User: The target is a DUF4426 domain-containing protein from Gammaproteobacteria, possibly just one domain of it.

Target sequence: MNFAYRVFSAISLGLLLCFSAASQAQETPPVTATSKQFGNDTVHFSVLNTSFLTPQVARSYGIVRGKNKFLINVSVRRQSGPDNIALRATINGTQSDLIHRTPLDFREVIEQDAVYYIAEFAISNDERRDFRLQVNVDDKPSYDVQFIKMLYVDK

Starting nanobody: EVQLVESGGGLVQAGGSLRLSCAASGFTVSTSNMYWYRQAPGKEREWVAAINFDGYPIYADSVKGRFTISRDNSKNTVYLQMNSLKPEDTAVYYCNVQNFLGLNDLLSYWGQGTQVTVSS

In silico complex, binder last:
């Protein structure tokens, strides 16, 4: 008997929401989502290989598909009583191998009451990448998120 | 009415081989990203292999060189050839499809799984 479900919104990249640990390095699938909580706010983040997007989806977001091209998707949601609200944010981030730390160039995407931020980057081979994000919402201090992902290039 | 039906699991001695099949219906494998996951008793489900809709495979480090994912688009079926099996490969193996309709709109369906047991 198959389990069928549809995953919605930035937090609903949720195919793996419940199974990710933000602070631990581990083997991850090509598409993973993780989160880190800051009081009533949650920063959701995921990294995916762009070759797993259909050409149609990639074109609709202006994403260039490639065997070694990835995107990081970041969103912030606030739990306010029964309501879970998408927040606009300023995101500054970097990604790093063992040698270089490179800025991530985030752009805002707003659709269907969702707000999220995407940045594209490339890698040369299968490798662990260290991500560091500084997320600012409202007048609050920066939400700092650091995580490591093993990324796999299409062969 | 999406269905994924895994088969080919069983009991095998260490060093042996098994071939898993995942027969898909209700969607087209050749335009989908297909995945194998596994779950050992008391452990979290872990990713094993993927083949994107362009046919390019990707493997977890723990199985690279021993396992091969492939597909037969005419049969709408995905395969996992498992060679040089080890006791730590013992798990229920699940077939999974994950397709993005948008960056935040992911369709994901799971099969019921097939048991693989590797005896020492």
């Amino acid at each position: 008997m198959n389990f069928a479900y549809r995953v919605f919104s930035a937090i609903s990249l949720g195919l793996l929401l419940c199974f990710s640990a933000a602070s631990q390095a581990q083997e991850t699938p090509p598409v993973t989502a993780t989160s880190k909580q800051f009081g009533n706010d949650t920063v959701h983040f995921s990294v995916l290989n762009t070759s797993f997007l259909t050409p149609q989806v990639a074109r609709s977001y202006g994403i260039v598909r490639g065997k070694n091209k990835f995107l990081i998707n970041v969103s912030v949601r606030r739990q306010s009583g029964p309501d879970n609200i998408a927040l606009r944010a300023t995101i500054n981030g970097t990604q790093s191998d063992l040698i270089h730390r490179t800025p991530l160039d985030f752009r805002e995407v707003i659709e269907q009451d969702a707000v999220y931020y995407i940045a594209e980057f490339a890698i040369s081979n299968d490798e662990r990448r260290d991500f560091r994000l500084q997320v600012n919402v409202d007048d609050k201090p920066s939400y700092d998120v650091q995580f490591i992902k093993m990324l796999y290039v299409d062969k | 009415e999406v269905q994924l039906v895994e088969s080919g699991g069983g009991l095998v001695q260490a060093g042996g081989s098994l071939r898993l099949s995942c027969a898909a219906s209700g969607f087209t494998v050749s335009t989908s990203n297909m995945y194998w996951y596994r779950q050992a008793p008391g452990k979290e489900r872990e990713w094993v292999a993927a083949i994107n809709f362009d046919g390019y495979p990707i493997y977890a480090d723990s199985v690279k060189g021993r396992f091969t994912i492939s597909r037969d688009n005419s049969k709408n079926t995905v395969y996992l050839q498992m060679n040089s099996l080890k006791p730590e490969d013992t798990a229920v193996y699940y077939c999974n499809v994950q397709n993005f309709l948008g960056l935040n709109d992911l369709l994901s369906y799971w099969g019921q799984g097939t048991q693989v047991t590797v005896s020492s």

What is the site like?

Expert: It combines nonpolar target residues, including helical F52 and Y61 and strand residues L48 and Y116, with charged loop residues such as R65, K67 and D154. Numbering runs sequentially along each chain, not by an antibody scheme. All structures and binding effects here are computed from modelled interfaces, not measured.

User: What do N52->V and L107->I do to the nanobody?

Expert: They are predicted to diminish binding sharply, leaving no reliable pose. In CDR2, N52 hydrogen-bonds to target D154 and the backbone of target S51, which valine's side chain cannot do. In CDR3, L107 rests against target R6. The lost polar group is a plausible cause, but neither substitution is tested alone.

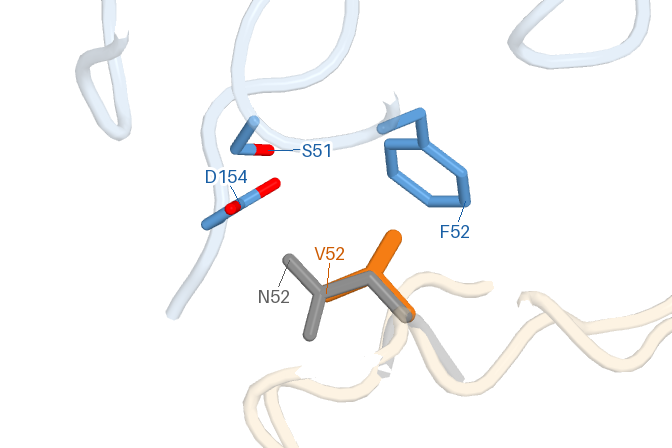
N52->V overlaid on the earlier pose near target S51, F52 and D154, with the old side chain gray, the new orange and target residues blue. Only one of the repeated predictions is pictured each time, with dashes for its possible hydrogen bonds; a bond that most other predictions lack is treated as absent in the text.

User: Back on the starting design, what about N52->Y, Q98->V and L103->F?

Expert: This mutant is also predicted to diminish binding greatly, and its placement is uncertain. In CDR3, Q98 only grazes target V31, but L103 nestles among target L53, Y61, I63, L71, Y116 and I118. Rings at binder positions 52 and 103 may crowd closely fitted spots.

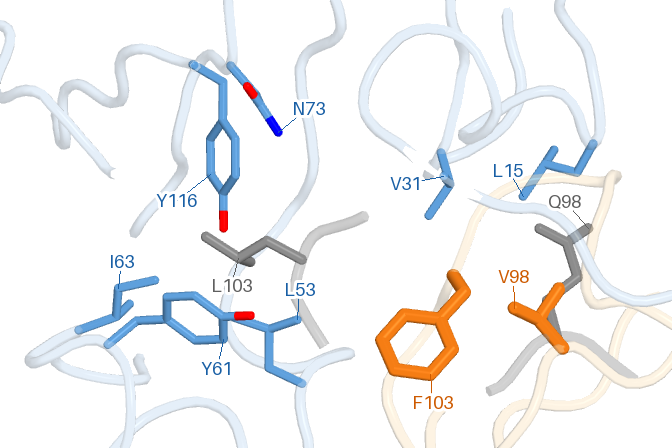
L103->F and Q98->V overlaid on the earlier pose, with target V31, L53, Y61, I63 and Y116.

User: And F53->N, G102->S and D105->R?

Expert: Predicted binding diminishes steeply, with no dependable pose. Binder F53 in CDR2 covers target L53, T54 and P55, while G102 in CDR3 hardly touches anything. D105 forms a salt bridge with target R6, so arginine there could turn attraction into repulsion.

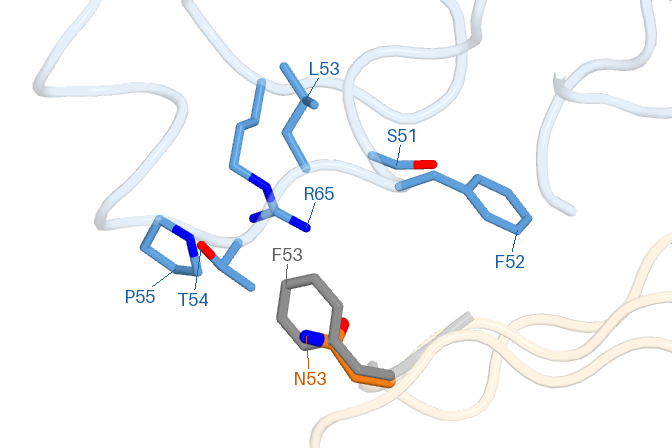
F53->N overlaid on the earlier pose beside target L53, T54 and P55.

User: How do N52->E and F100->Y fare?

Expert: The pair is predicted to diminish binding severely, and the model cannot settle on a complex. In CDR3, F100 lies against target V31, L48 and L53, and tyrosine retains its ring. Glutamate at binder position 52 may be the greater problem, bringing negative charge toward target D154.

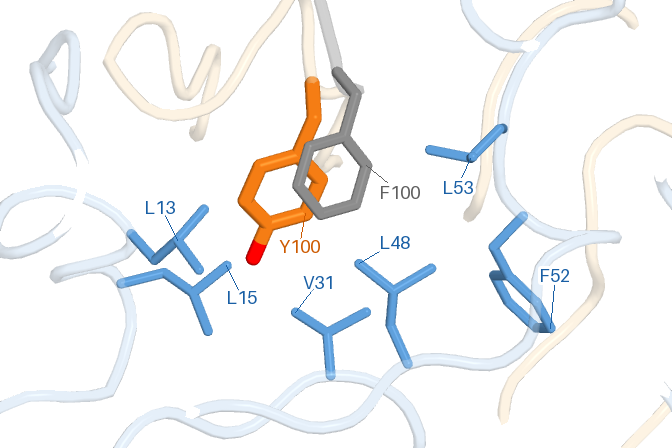
F100->Y overlaid on the earlier pose among target V31, L48, F52 and L53.

User: What if F100->Y comes with Y56->D and L101->I?

Expert: Binding is predicted to stay about the same, so the starting design remains. In a shifted pose, Y100 keeps target L48 and L53 but loses V31, and neighbouring I101 remains peripheral. In CDR2, D56 lies against target K67 and D154 as tyrosine did. Its new salt bridge with K67 may be offset by repulsion from D154.

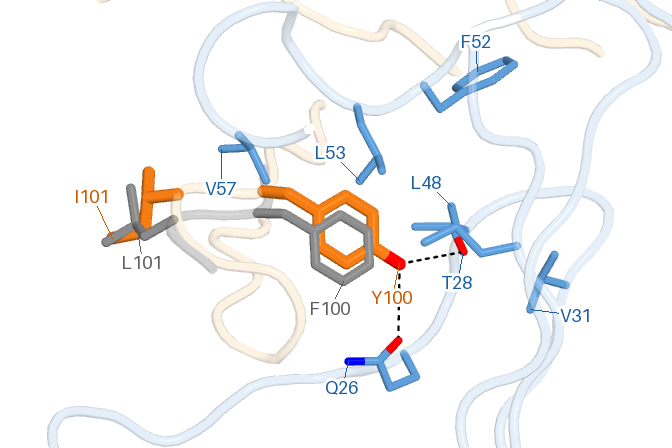
F100->Y and L101->I with target V31, L48, F52, L53 and V57.

User: What comes of F53->L with G102->S?

Expert: They are predicted to boost binding, making this the best design so far. Binder L53 retains only target T54 from the ring's contacts, and S102 skims target V57 and Y61 as glycine did. Binder N104 loses its hydrogen bond to target N73. The contacts do not explain the gain.

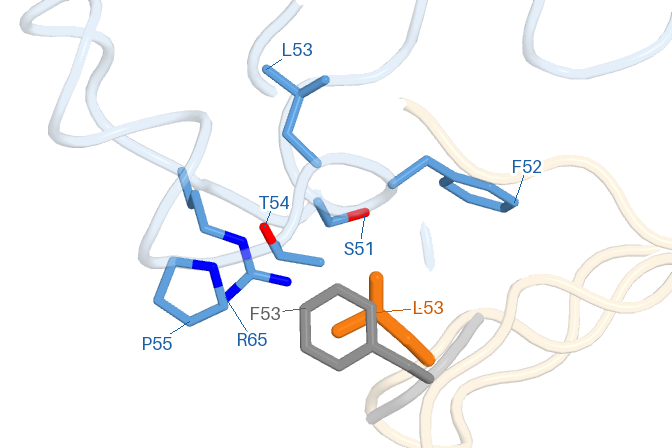
F53->L beside target L53, T54 and P55.

User: Building on that, what about D54->E, L103->N and S108->R?

Expert: These are predicted to diminish binding heavily, with no trustworthy pose. In CDR2, D54 pairs with target R65, and glutamate keeps the charge but lengthens the reach. S108 in CDR3 only brushes the target. Asparagine at 103 would put a polar amide in the nonpolar patch around target Y61 and I118, a plausible cost.

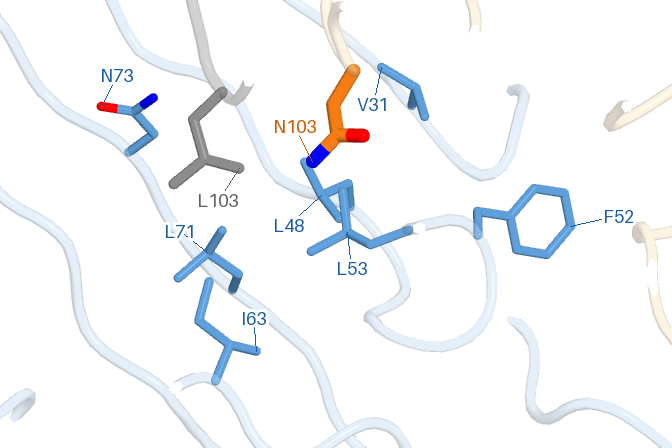
L103->N overlaid on the earlier pose near target L53, I63, L71 and N73.

User: And D54->K with F100->Y?

Expert: This combination is predicted to diminish binding markedly. Binder K54 sets positive charge beside target R65, replacing the salt bridge. The pose shifts, and binder D105 loses its bridge to target R6. Y100 touches target L48 and L53, as in the earlier neutral mutant, so the charge reversal is the likelier cause.

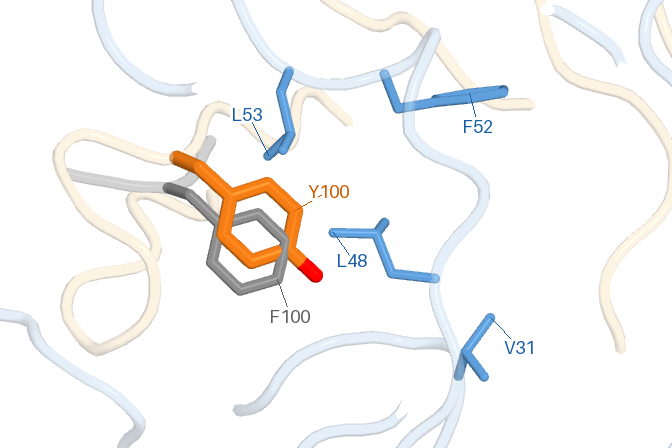
F100->Y with target V31, L48, F52 and L53.

User: What happens with D54->Q and Q98->L?

Expert: Expected binding diminishes drastically, and no pose is convincing. Neutral glutamine cannot reproduce binder D54's salt bridge with target R65. Q98 has little target contact to lose, though leucine could alter the shape of CDR3.

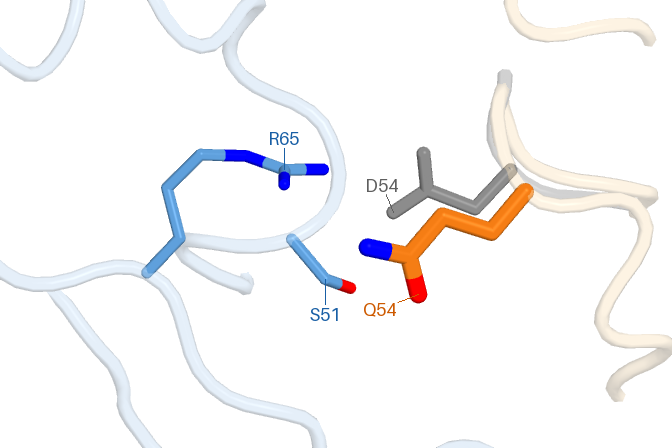
D54->Q overlaid on the earlier pose near target S51 and R65.

User: How about P57->K and L106->R?

Expert: They are predicted to diminish binding substantially, leaving the arrangement unresolved. In CDR2, P57 grazes target K155, and in CDR3, L106 makes a backbone hydrogen bond with target V7. The new positive charges might be repelled by target K155 and R6, and removing proline could loosen CDR2.

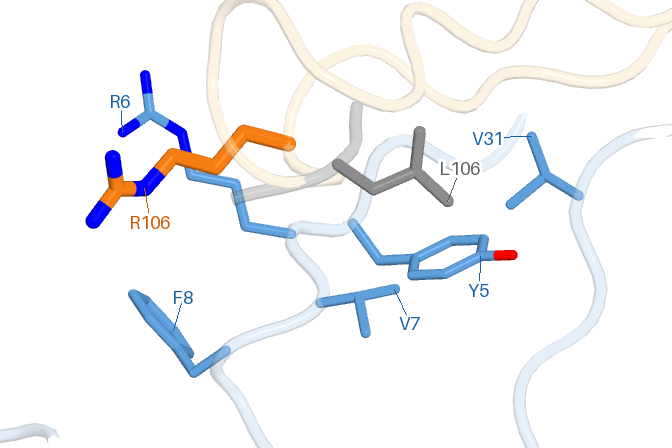
L106->R overlaid on the earlier pose alongside target Y5, R6, V7 and F8.

User: What do N33->R and L53->T in the binder do?

Expert: The prediction is greatly diminished binding, without a credible pose. In CDR1, N33 leans on target F52 and hydrogen-bonds to its backbone, a fit for which arginine may be too long. Threonine at binder position 53 also offers target T54 less nonpolar surface than leucine.

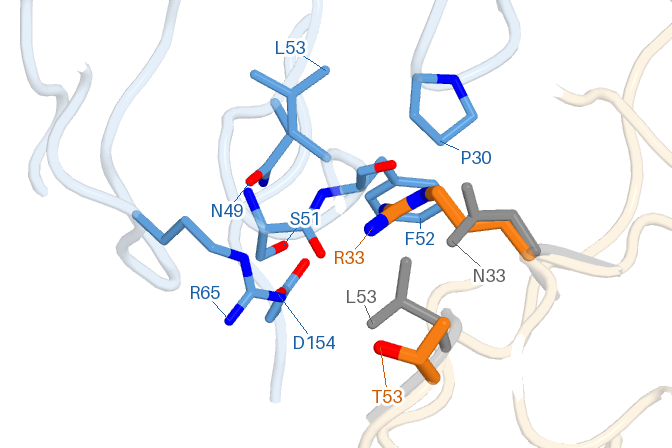
N33->R and L53->T overlaid on the earlier pose around target S51, F52, L53 and R65.

User: And L106->I with S108->N?

Expert: This mutant is predicted to boost binding and becomes the best design so far. I106 gives up the backbone bond to target V7 and just grazes target V31. N108 has no persistent contact, where serine brushed target F3, A4 and Y5. The gain has no evident source in these contacts, but it suggests that gripping the target's N-terminal stretch is dispensable.

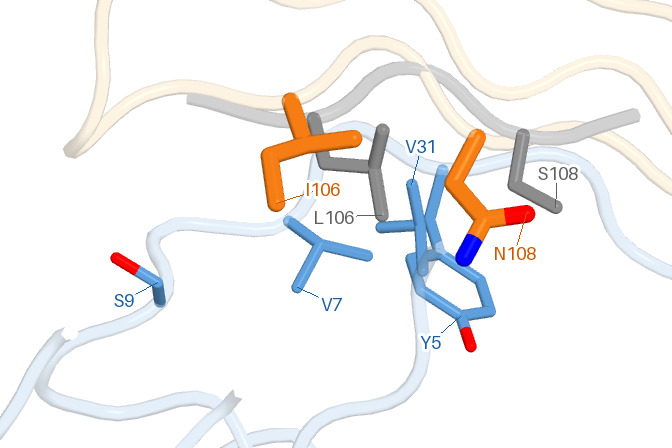
S108->N and L106->I with target Y5, V7, S9 and V31.

User: From there, what about Y35->Q, F100->Y and S102->T?

Expert: Together they are predicted to boost binding, and they carry forward as the best design so far. In CDR1, Q35 releases target P30 but stays against F52. Y100 trades target V31 for F52 while keeping L48 and L53, and T102 touches as lightly as serine. The pose shifts, bringing binder framework residues A60 and D61 against target Y152 and D126, respectively. This reseating may help, though no substitution can be credited alone.

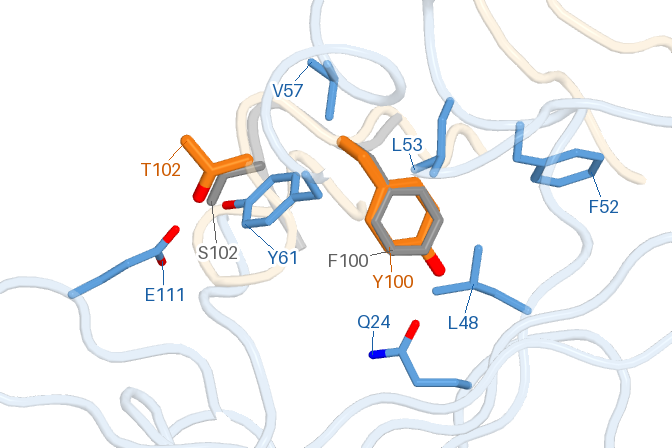
F100->Y and S102->T with target L48, F52, L53, V57 and Y61.

User: What is the effect of L103->P and N108->E?

Expert: Predicted binding is essentially unchanged, so neither is kept. P103 retains contact with target Y61 and gains I63 but loses L53, L71, Y116 and I118, and its backbone hydrogen bond moves from target Y61 to N73. In the shifted pose, binder T102 meets target Y61 and binder N104 bonds to target N73, perhaps compensating. E108, like asparagine, makes no lasting contact.

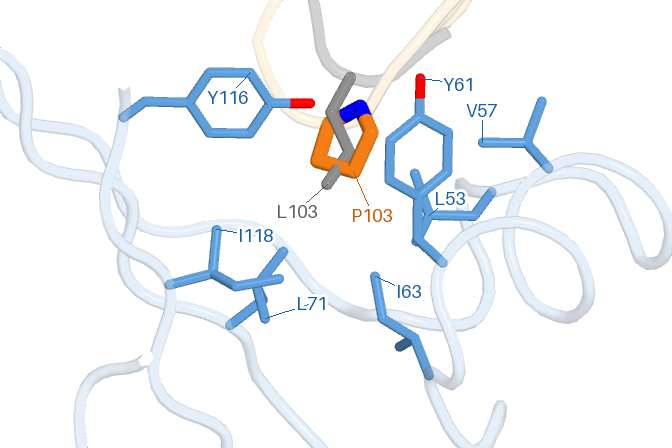
L103->P among target L53, Y61, I63, L71, Y116 and I118.

User: And the binder substitutions L53->W and T102->L?

Expert: They are predicted to diminish binding considerably. W53 extends beyond leucine's contacts with target F52 and T54 to reach L53, P55 and R65, and hydrogen-bonds to the target backbone. L102 merely skims target Y61. However, the pose shifts, and binder Q35 and Y100 both lose target F52. The bulky ring may win local contacts at the expense of the wider fit.

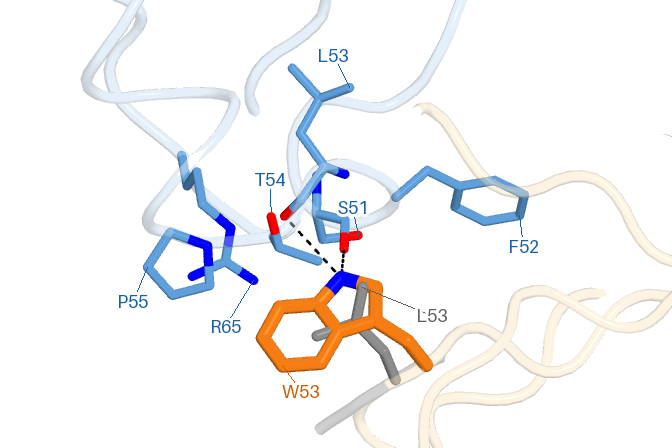
L53->W with target S51, F52, L53, T54, P55 and R65.

User: Which design is best overall, and what does this target want?

Expert: The best carries Y35->Q, F53->L, F100->Y, G102->T, L106->I and S108->N. It has a confidently modelled interface and is predicted to bind far better than the start.

Final sequence: EVQLVESGGGLVQAGGSLRLSCAASGFTVSTSNMQWYRQAPGKEREWVAAINLDGYPIYADSVKGRFTISRDNSKNTVYLQMNSLKPEDTAVYYCNVQNYLTLNDILNYWGQGTQVTVSS

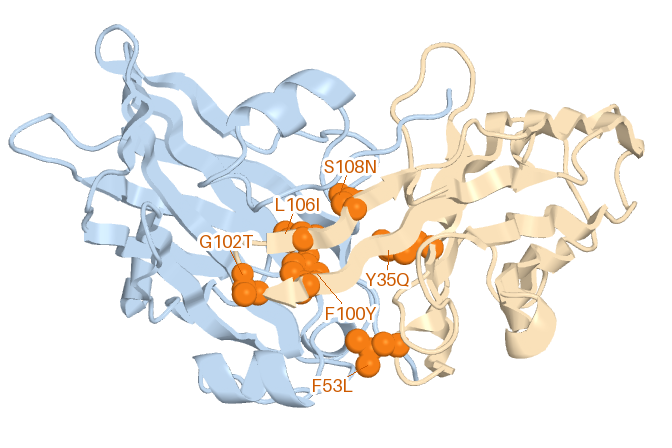
The final complex, with the target pale blue, the binder pale orange and side chains that differ from the start as orange spheres.

Expert: The predictions favor surrounding target F52 with compact amides at binder positions 33, 35 and 52, leucine at 53 and an aromatic ring at 100. Binder N33 and N52 also supply hydrogen bonds. Position 103 suits a nonpolar side chain against target Y61, with leucine retained and proline tolerated in one combination. Binder D54 and K64 pair with target R65 and D126, Y56 meets target K67 and D154, and W47, I58 and A60 cover target Y152.

Because the substitutions come in groups, individual effects remain inferences. Still, the predictions favor keeping N33, N52 and D54, and avoiding positive charge facing target R65, tryptophan at binder position 53, and asparagine or phenylalanine at 103.